The surface this antibody Fv covered was a helical face and its neighbouring loops on a peptidase from the Parcubacteria group. Acidic side chains sat there beside a small greasy patch of leucine, isoleucine and alanine.

The target sequence was: MATKYILVGGYPTKTPDGGKAFAEELVKGFDEPVKILDCIFARPKDNWDKAYNEYREFFKAHLPGKKKEIILADPDTFAKQVTWADAIYLRGGETELLIAALNKNEEWRQKLDGKTLAGSSAGADAIAKYYYGLDSLQVHEGLGLLPVKVLVHYRSDYNAPNVDWNKAYSELNNYQEDLPLIALKEGEFKVIEK

The starting binder was: VH: EVKLVESGGGLVQPGGSLKLSCAASGITFSKVAMSWVRQTPEKRLEWVAYINSNGSKKYYPDTVKGRFTISRDNAKNSLYLQMSSLRSEDTAMYYCARQNVLVKNSFFMDVWGAGTTVTVSS VL: DIQMTQSPSSLSASLGGKVTITCKASQDIRFRLAWYQHKPGKGPRLLIQYAYVSLPDIPSRFTGSGSGRDYSFSISNLEPEDIAIYYCLQGYRGATFGGGTQLEIK

Computed backbone of the complex, before any changes:
């Protein structure tokens, strides 16, 4: 059984359709009610309730005829929640905070068969083997769930104003083993099945 | 169980040199980054050196740059701190520390030894 | 260099009580903040990394919070073994420890 990965360059709503295509791809192929696990570990805990409610409204707006169950991820029960879920969405924020929380218990990695795992910005970084840190301006190691290199917020002047994109691309592309490099502009997503 | 044991501390005169060693066990040493941290007599903690897993990157604060050299021998599971041009303000307990394994490329240290004392005095 | 201002320098509290220690960075450190416990004769023990994330086997009564330049660490349900010096550490640019806080139990 394959795992479907969705890598998002950040701001999945930054599209003419407001993120409808992303929402549809996230839930595609599952029986209703579709079980969605919203993971906000990349952000401080006091922001989780607000961010969670925003995405409940997002799915309501874009998938109004689709029955769905959405829960907020919890680091202490994450593996059990992943077992329950059809789709897991790793939201953006601080990549290293996200990775630290996900690595408290690594059991969940063995529970991805037949599921969709989506990651936006920090979430895409965490899924990759290597990513380029937009604040550190250097290559970092992700969880390596996919053997890819990822470059998010690609060519964004607003959200990544300090990045020399040609240098970043070259440094990431030449780092360690020869792996596919996926550069994603804000709003863009790529689907990979493994 | 991960275990880090420092050695090589002692009394040395100002301007002198000393080499500290740290023996690591219970880890795949070649896959982890390491640091040296010291505690002054005033109980301040000061990071003094960092080395990545293969030794290709080394970092020092300005207070010791040019006087201290961190190195490692991955075949012997050993970390070293070569100290030269020692000053009285280098008097401290020196700790060997492993960088965090839960988030790679972190500067946080998750396992520490018990330390070795360096005293720089006339 | 990033400066870390830790306060207070010492605390005295009752068993079963709660204490809070703060650290302020000279610039935004993006949650690259850790909390350490240090007891005599031992190396420091990492309790919390990335402001909020406790290490495996750390009791839940140890908690961290904050963002930007301002971070806090709390110990609830104080026990006698909590007598120690506590340090924050920034790991955003190099590594800088706070000045430490001596905790005493009265």
């Amino acid at each position: 059984m394959a795992t479907k990965y969705i890598l998002v360059g950040g701001y999945p709503t930054k599209t003419p359709d407001g993120g409808k295509a992303f929402a549809e791809e996230l839930v595609k192929g599952f029986d209703e009610p579709v079980k969605i696990l919203d993971c906000i570990f990349a952000r401080p805990k006091d922001n989780w309730d607000k961010a969670y409610n925003e995405y409940r409204e997002f799915f309501k707006a874009h998938l109004p005829g689709k029955k769905k169950e959405i829960i907020l991820a919890d680091p202490d029960t994450f593996a059990k929640q992943v077992t329950w879920a059809d789709a897991i969405y790793l939201r953006g924020g601080e990549t290293e905070l996200l990775i630290a929380a996900l690595n408290k218990n690594e059991e969940w990695r063995q529970k991805l068969d037949g599921k969709t795992l989506a990651g936006s910005s920090a979430g895409a970084d965490a899924i990759a083997k290597y990513y380029y840190g937009l604040d550190s301006l250097q290559v970092h190691e992700g969880l390596g769930l996919l053997p890819v290199k990822v470059l998010v917020h690609y060519r964004s002047d607003y959200n990544a104003p300090n990045v020399d994109w040609n240098k970043a691309y070259s440094e990431l592309n030449n780092y360690q083993e020869d792996l596919p490099l996926i550069a994603l502009k804000e709003g863009e997503f790529k689907v990979i099945e493994k | 169980e991960v275990k880090l044991v420092e050695s090589g501390g002692g009394l040395v005169q100002p301007g002198g040199s000393l080499k500290l060693s740290c023996a690591a066990s219970g880890i795949t040493f070649s896959k982890v980054a390491m640091s040296w941290v010291r505690q002054t007599p005033e109980k301040r903690l000061e990071w003094v050196a960092y080395i990545n897993s293969n030794g290709s990157k080394k970092y020092y604060p300005d207070t010791v740059k040019g006087r201290f050299t961190i190195s490692r021998d991955n075949a012997k599971n050993s970390l070293y701190l070569q100290m030269s041009s020692l000053r009285s303000e280098d008097t401290a307990m020196y700790y060997c520390a492993r960088q965090n394994v839960l988030v790679k490329n972190s500067f946080f240290m998750d396992v520490w030894g018990a330390g070795t004392t360096v005293t720089v005095s006339s | 260099d990033i400066q870390m201002t830790q306060s207070p320098s010492s605390l005295s509290a009752s068993l079963g009580g709660k204490v809070t220690i703060t650290c302020k960075a000279s610039q935004d450190i993006r949650f690259r903040l850790a909390w350490y416990q240090h007891k005599p004769g031992k190396g420091p023990r990492l309790l919390i990394q990335y402001a909020y994330v406790s290490l495996p086997d750390i009791p839940s009564r140890f908690t961290g919070s904050g963002s930007g330049r301002d971070y806090s660490f709390s110990i609830s349900n104080l026990e006698p073994e909590d007598i120690a010096i506590y340090y924050c550490l920034q790991g955003y640019r190099g590594a800088t420890f706070g000045g430490g806080t001596q905790l005493e139990i009265k």

All structures and outcomes here were computed, not measured. Binder residues carry H: or L: for the heavy or light chain, target residues have no prefix, and numbering runs sequentially along each chain.

At the start, L:Arg30 formed salt bridges with Glu94 and Asp135, and L:Arg32 with Glu94 and Glu96. L:Tyr50 hydrogen bonded to Glu96 and lay against Leu97 and Ala100, while H:Val103 rested on Glu96, Ile99 and Ala100. Each round was compared with the best design so far, called the reference.

In round 1, the predicted effect of arginine in place of H:Lys57 on binding was negative. This CDR-H2 lysine had no lasting contact, and the variant could not be placed reliably on the target, so the contacts left the loss unexplained.

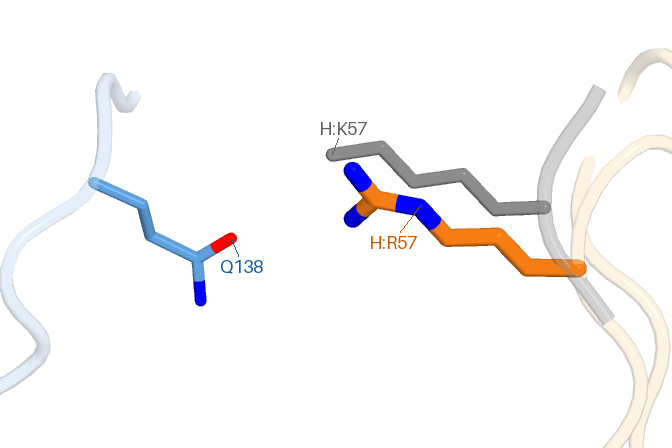
Arginine in place of H:Lys57 near Gln138, with the old side chain gray, the new one orange and target residues blue. Here and below, any dashes link polar atoms that lie close in one sampled model; only those that persist from model to model count as bonds in the text.

Round 2 tried aspartate in place of H:Leu102, tyrosine in place of L:Arg32 and arginine in place of L:Tyr50, and the computed verdict was reduced binding. No clear binding mode emerged. Removing two partners of Glu96 at once may have contributed.

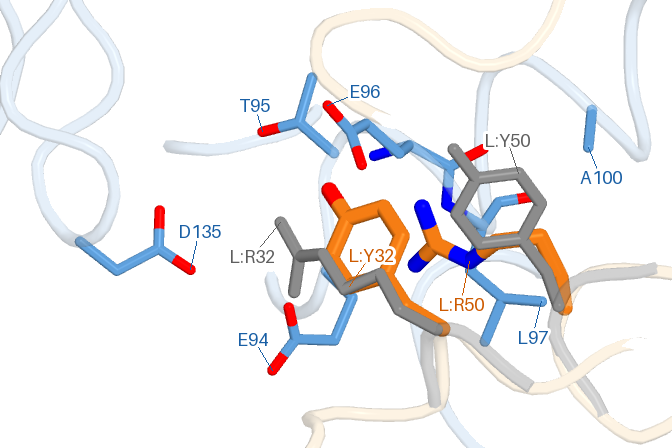
Arginine in place of L:Tyr50 and tyrosine in place of L:Arg32, overlaid on the reference pose near Glu94 and Glu96.

When aspartate alone went in place of H:Leu102 in round 3, predicted affinity fell. This CDR-H3 leucine had bonded to Asn103 through its backbone, which aspartate could also offer, yet the variant's position was uncertain. Perhaps a charge was unwelcome near Ile99 and Ala100.

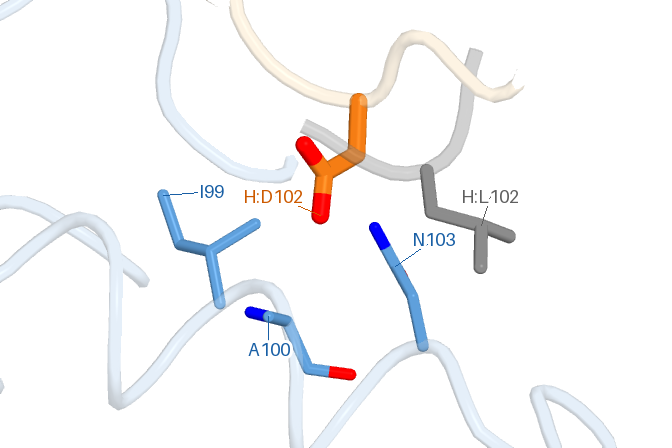
Aspartate in place of H:Leu102, beside Ile99, Ala100 and Asn103.

After round 4 put valine in place of H:Leu102, arginine in place of H:Val103 and asparagine in place of L:Tyr50, modelled binding deteriorated. The complex was too uncertain to read, but two residues that had covered Ala100 were now much more polar, a plausible cost.

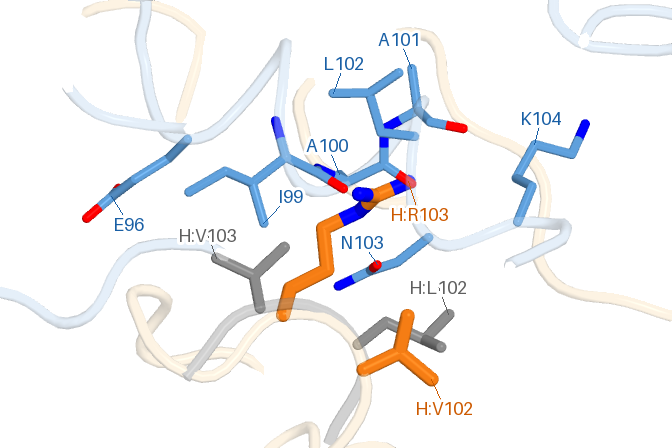
Arginine in place of H:Val103 and valine in place of H:Leu102, overlaid on the reference pose near Glu96, Ala100 and Asn103.

Round 5 brought isoleucine in place of H:Leu102, leucine in place of H:Val103 and phenylalanine in place of L:Tyr92, and the predicted effect was negative. The CDR-L3 tyrosine had made no stable contact. Even these mild substitutions left no dependable pose, hinting that shape mattered where CDR-H3 met the helix.

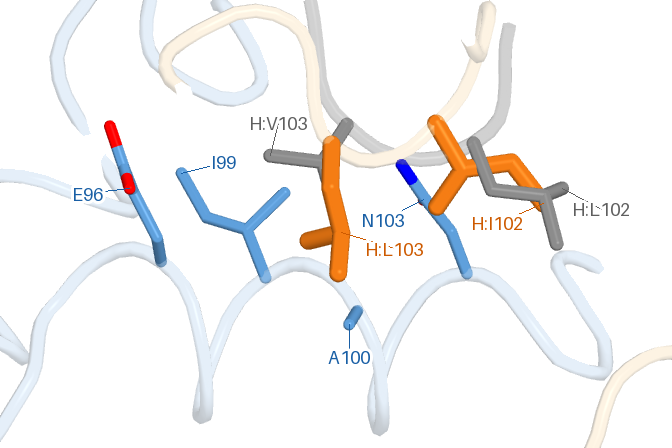
Leucine in place of H:Val103 and isoleucine in place of H:Leu102, overlaid on the reference pose near Ile99, Ala100 and Asn103.

In round 6, the computed verdict on lysine in place of H:Val103, isoleucine in place of L:Phe31 and asparagine in place of L:Tyr92 was reduced binding. The phenylalanine had leaned on Pro44 and Glu94, and lysine may have suited the valine's greasy site poorly. No trustworthy structure showed which mattered.

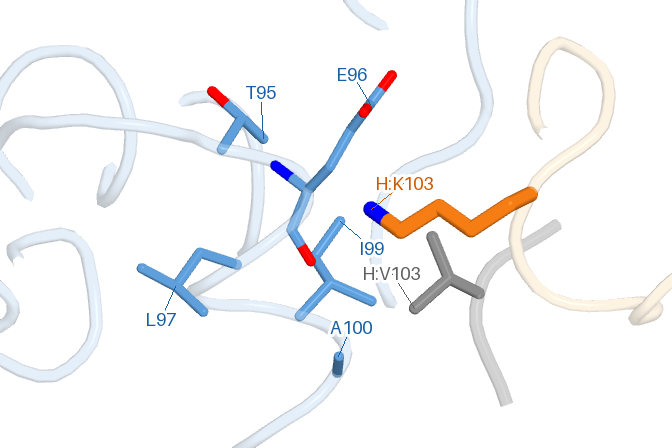
Lysine in place of H:Val103, near Glu96, Ile99 and Ala100.

When round 7 put glutamine in place of H:Lys57, valine in place of H:Leu102 and leucine in place of L:Tyr50, expected affinity fell. The new contacts were unresolved, although leucine could not have supplied the tyrosine's hydrogen bond to Glu96.

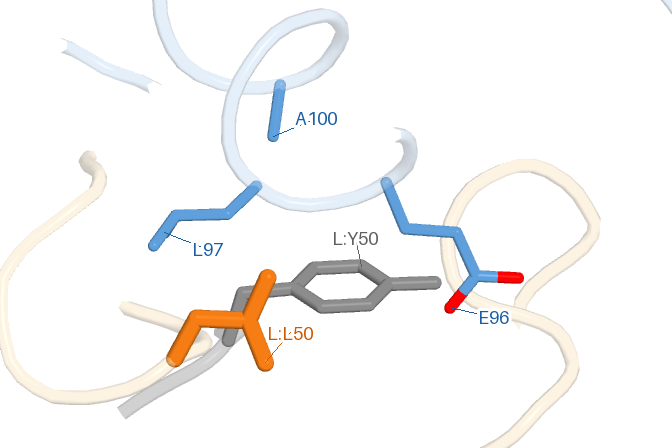
Leucine in place of L:Tyr50, near Glu96, Leu97 and Ala100.

With aspartate in place of H:Asn105, arginine in place of L:Tyr50 and phenylalanine in place of L:Tyr52 in round 8, predicted binding deteriorated. The asparagine had only grazed His140 and Glu141, whereas the two CDR-L2 tyrosines had covered the helix and Pro44. The variant found no convincing placement, and the starting design remained the reference.

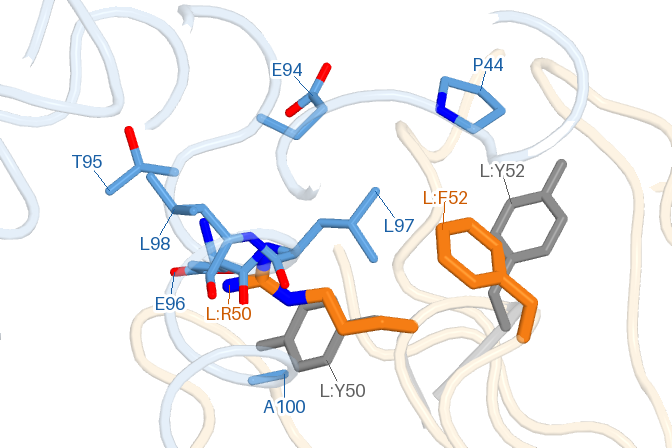
Arginine in place of L:Tyr50 and phenylalanine in place of L:Tyr52, overlaid on the reference pose near Pro44, Glu96 and Leu97.

Round 9 tried lysine in place of L:Arg30, valine in place of L:Phe31 and arginine in place of L:Tyr92, and the predicted effect was strongly positive. In CDR-L1, the lysine kept the salt bridge to Glu94 but gave up the one to Asp135, while the valine touched Glu94 and Leu97, leaving Pro44 to framework residue L:Ser67.

In CDR-L3, the new arginine paired with Asp135, as did its neighbour L:Arg93. Surrounding that acid with positive charge probably helped, though no substitution was tested alone. All three were carried forward.

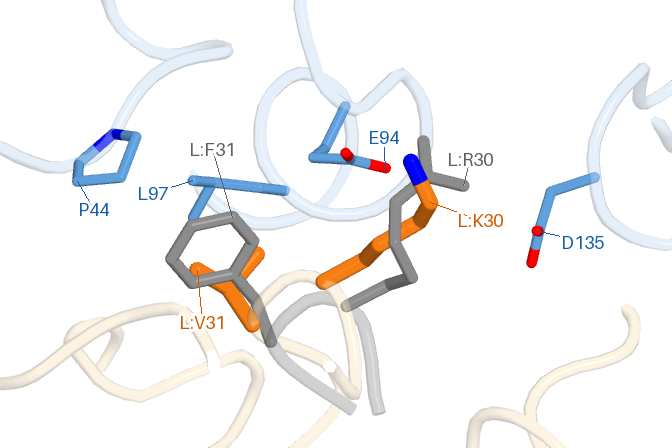
Lysine in place of L:Arg30 and valine in place of L:Phe31, near Pro44, Glu94, Leu97 and Asp135.

In round 10, the computed verdict on tyrosine in place of H:Asn54, alanine in place of H:Gln99 and proline in place of H:Lys104 was improved binding. Where the CDR-H2 asparagine had been idle, tyrosine hydrogen bonded to Glu141 and lay against Tyr175 and Gln176. Proline gave up the lysine's salt bridge to Glu141, and neither residue at H:99 held the target.

Elsewhere, L:Ser54 gained a backbone hydrogen bond with the target's Lys104, and H:Val103 left Ile99. The added aromatic surface may have outweighed the losses, or proline may have stiffened CDR-H3. This design became the reference.

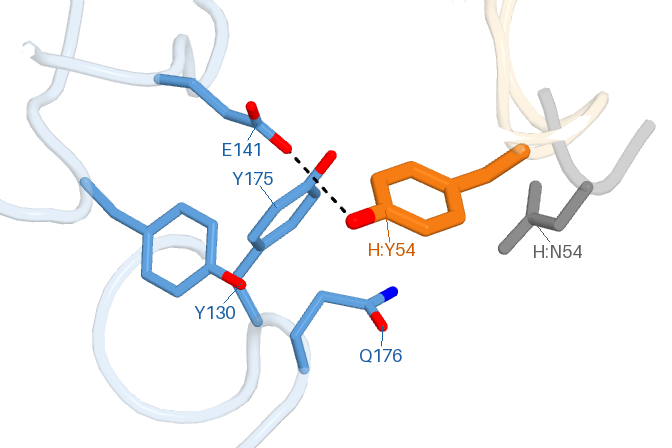
Tyrosine in place of H:Asn54, near Glu141, Tyr175 and Gln176.

When phenylalanine went in place of L:Tyr50 in round 11, predicted affinity fell sharply. The ring still covered Glu96, Leu97 and Ala100, but the hydrogen bond to Glu96 vanished. L:Lys30 and L:Val31 also lost packing, and a new salt bridge from H:Lys57 to Glu171 did not compensate. Since only a hydroxyl had been removed, that group probably helped seat the light chain.

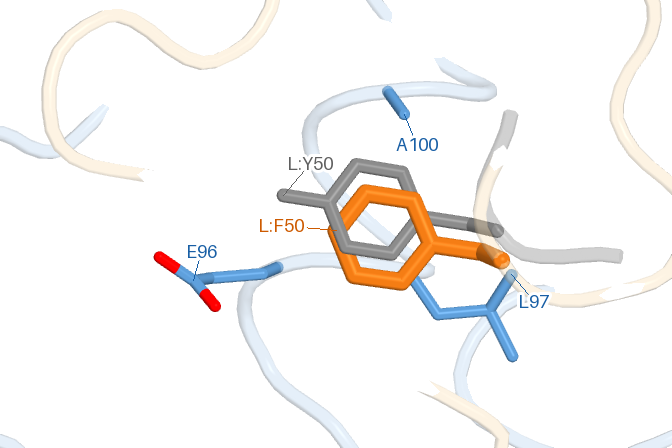
Phenylalanine in place of L:Tyr50, near Glu96, Leu97 and Ala100.

After round 12 put serine in place of H:Leu102, glycine in place of L:Tyr50 and aspartate in place of L:Val53, modelled binding deteriorated badly. The old side chains had lined the helix from Glu96 to Asn103, with the valine on Ala100 and Ala101. Stripping this largely nonpolar cover could explain why no settled pose appeared.

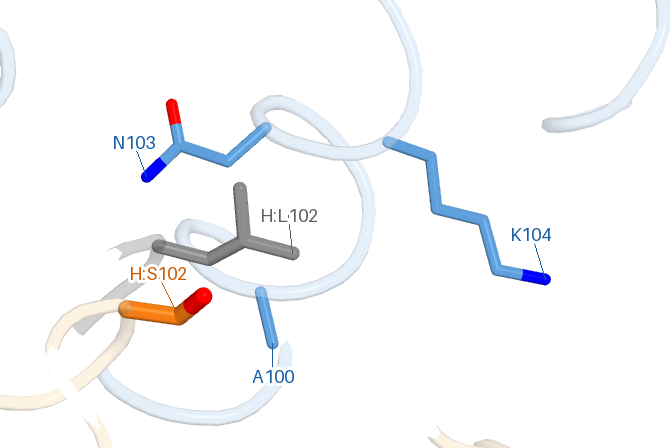
Serine in place of H:Leu102, near Ala100, Asn103 and Lys104.

Round 13 brought histidine in place of H:Tyr59, aspartate in place of L:Ser54 and glutamate in place of L:Arg92, and the predicted effect was strongly negative. The originals had bonded to Gln138, Lys104 and Asp135, respectively. The new arrangement was uncertain, but reversing the charge beside Asp135 was a likely source of repulsion.

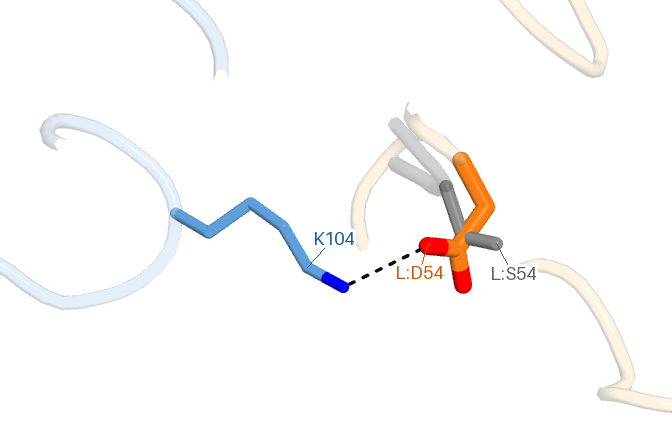
Aspartate in place of L:Ser54, beside the target's Lys104.

In round 14, the computed verdict on proline in place of H:Leu102, arginine in place of L:Lys30 and lysine in place of L:Arg93 was greatly reduced binding. Proline kept the Asn103 contacts and arginine bridged Glu94 and Asp135, but lysine lost L:Arg93's hold on both the side chain and backbone of Asp135. Hydrogen bonds to Glu141 and Lys104 also disappeared. Arginine's broad, multi-donor head may have been needed at L:93, though this was not isolated.

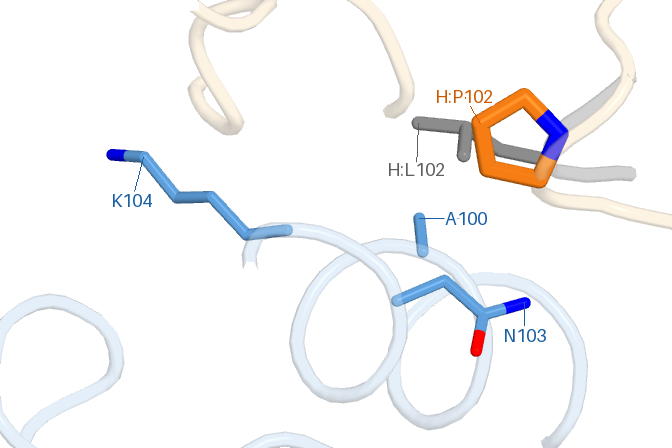
Proline in place of H:Leu102, near Ala100, Asn103 and Lys104.

When arginine went in place of L:Tyr52 in round 15, predicted affinity rose. Tyrosine had rested on Pro44 and Leu97. Arginine kept Leu97, reached Trp48 and hydrogen bonded to the backbone of Phe41 and Arg43, suggesting that its length and donors suited that loop's carbonyls. CDR-H2 gained hydrogen bonds to Leu137, Gln138 and Tyr175 while losing the one to Glu141. The substitution joined the reference.

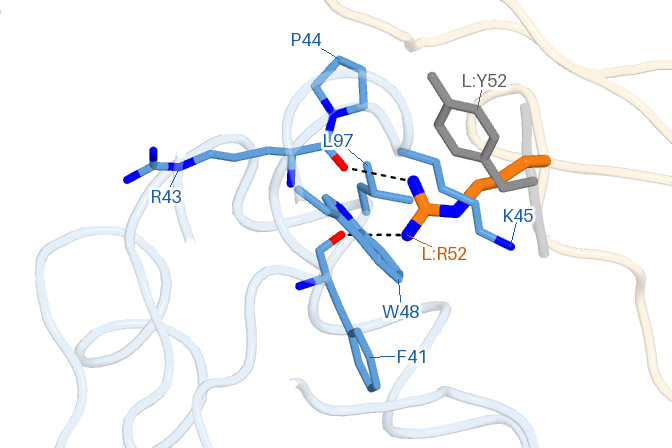
Arginine in place of L:Tyr52, near Phe41, Arg43, Trp48 and Leu97.

With phenylalanine in place of H:Tyr50, tryptophan in place of H:Leu102 and leucine in place of H:Val103 in round 16, predicted binding deteriorated severely. This heavy-chain tyrosine had only brushed Gln138, while the CDR-H3 pair had fitted against Glu96, Ala100 and Asn103. Larger side chains may have crowded the helix, but no reliable structure confirmed it.

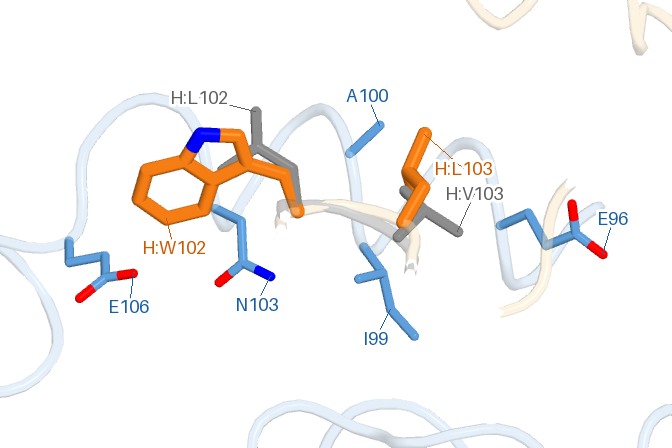
Tryptophan in place of H:Leu102 and leucine in place of H:Val103, overlaid on the reference pose near Glu96, Ala100 and Asn103.

The best design came from round 15 and also carried the substitutions of rounds 9 and 10. It had a confidently modelled interface and was predicted to bind far better than the start.

Its sequence was: VH: EVKLVESGGGLVQPGGSLKLSCAASGITFSKVAMSWVRQTPEKRLEWVAYINSYGSKKYYPDTVKGRFTISRDNAKNSLYLQMSSLRSEDTAMYYCARANVLVPNSFFMDVWGAGTTVTVSS VL: DIQMTQSPSSLSASLGGKVTITCKASQDIKVRLAWYQHKPGKGPRLLIQYARVSLPDIPSRFTGSGSGRDYSFSISNLEPEDIAIYYCLQGRRGATFGGGTQLEIK

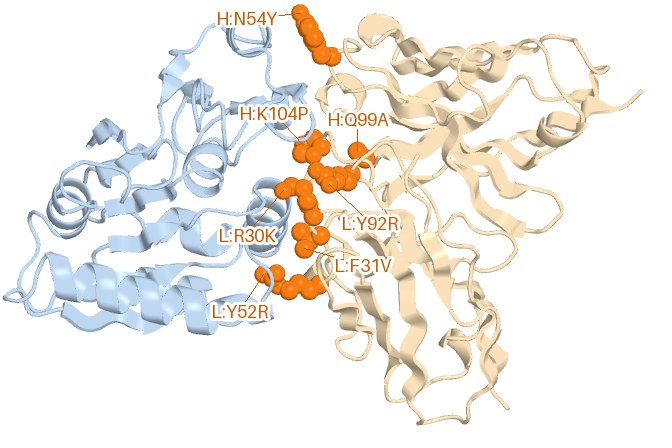
The final complex, with the target pale blue, the binder pale orange and side chains that differ from the start as orange spheres.

Overall, the predictions favored positive charge around the target's acids: L:Lys30 and L:Arg32 at Glu94, L:Arg32 at Glu96, and arginines at L:92 and L:93 against Asp135. Single substitutions gave the clearest support for tyrosine at L:50, with its hydroxyl on Glu96, and arginine at L:52, reaching the backbone of Phe41 and Arg43. Evidence mostly from combined substitutions favored modest nonpolar side chains at H:102, H:103, L:31 and L:53 along the helix, and tyrosine at H:54 beside Tyr175. The predictions argued against replacing L:Tyr50, adding charge or bulk at H:102 and H:103, and pointing an acid at Asp135.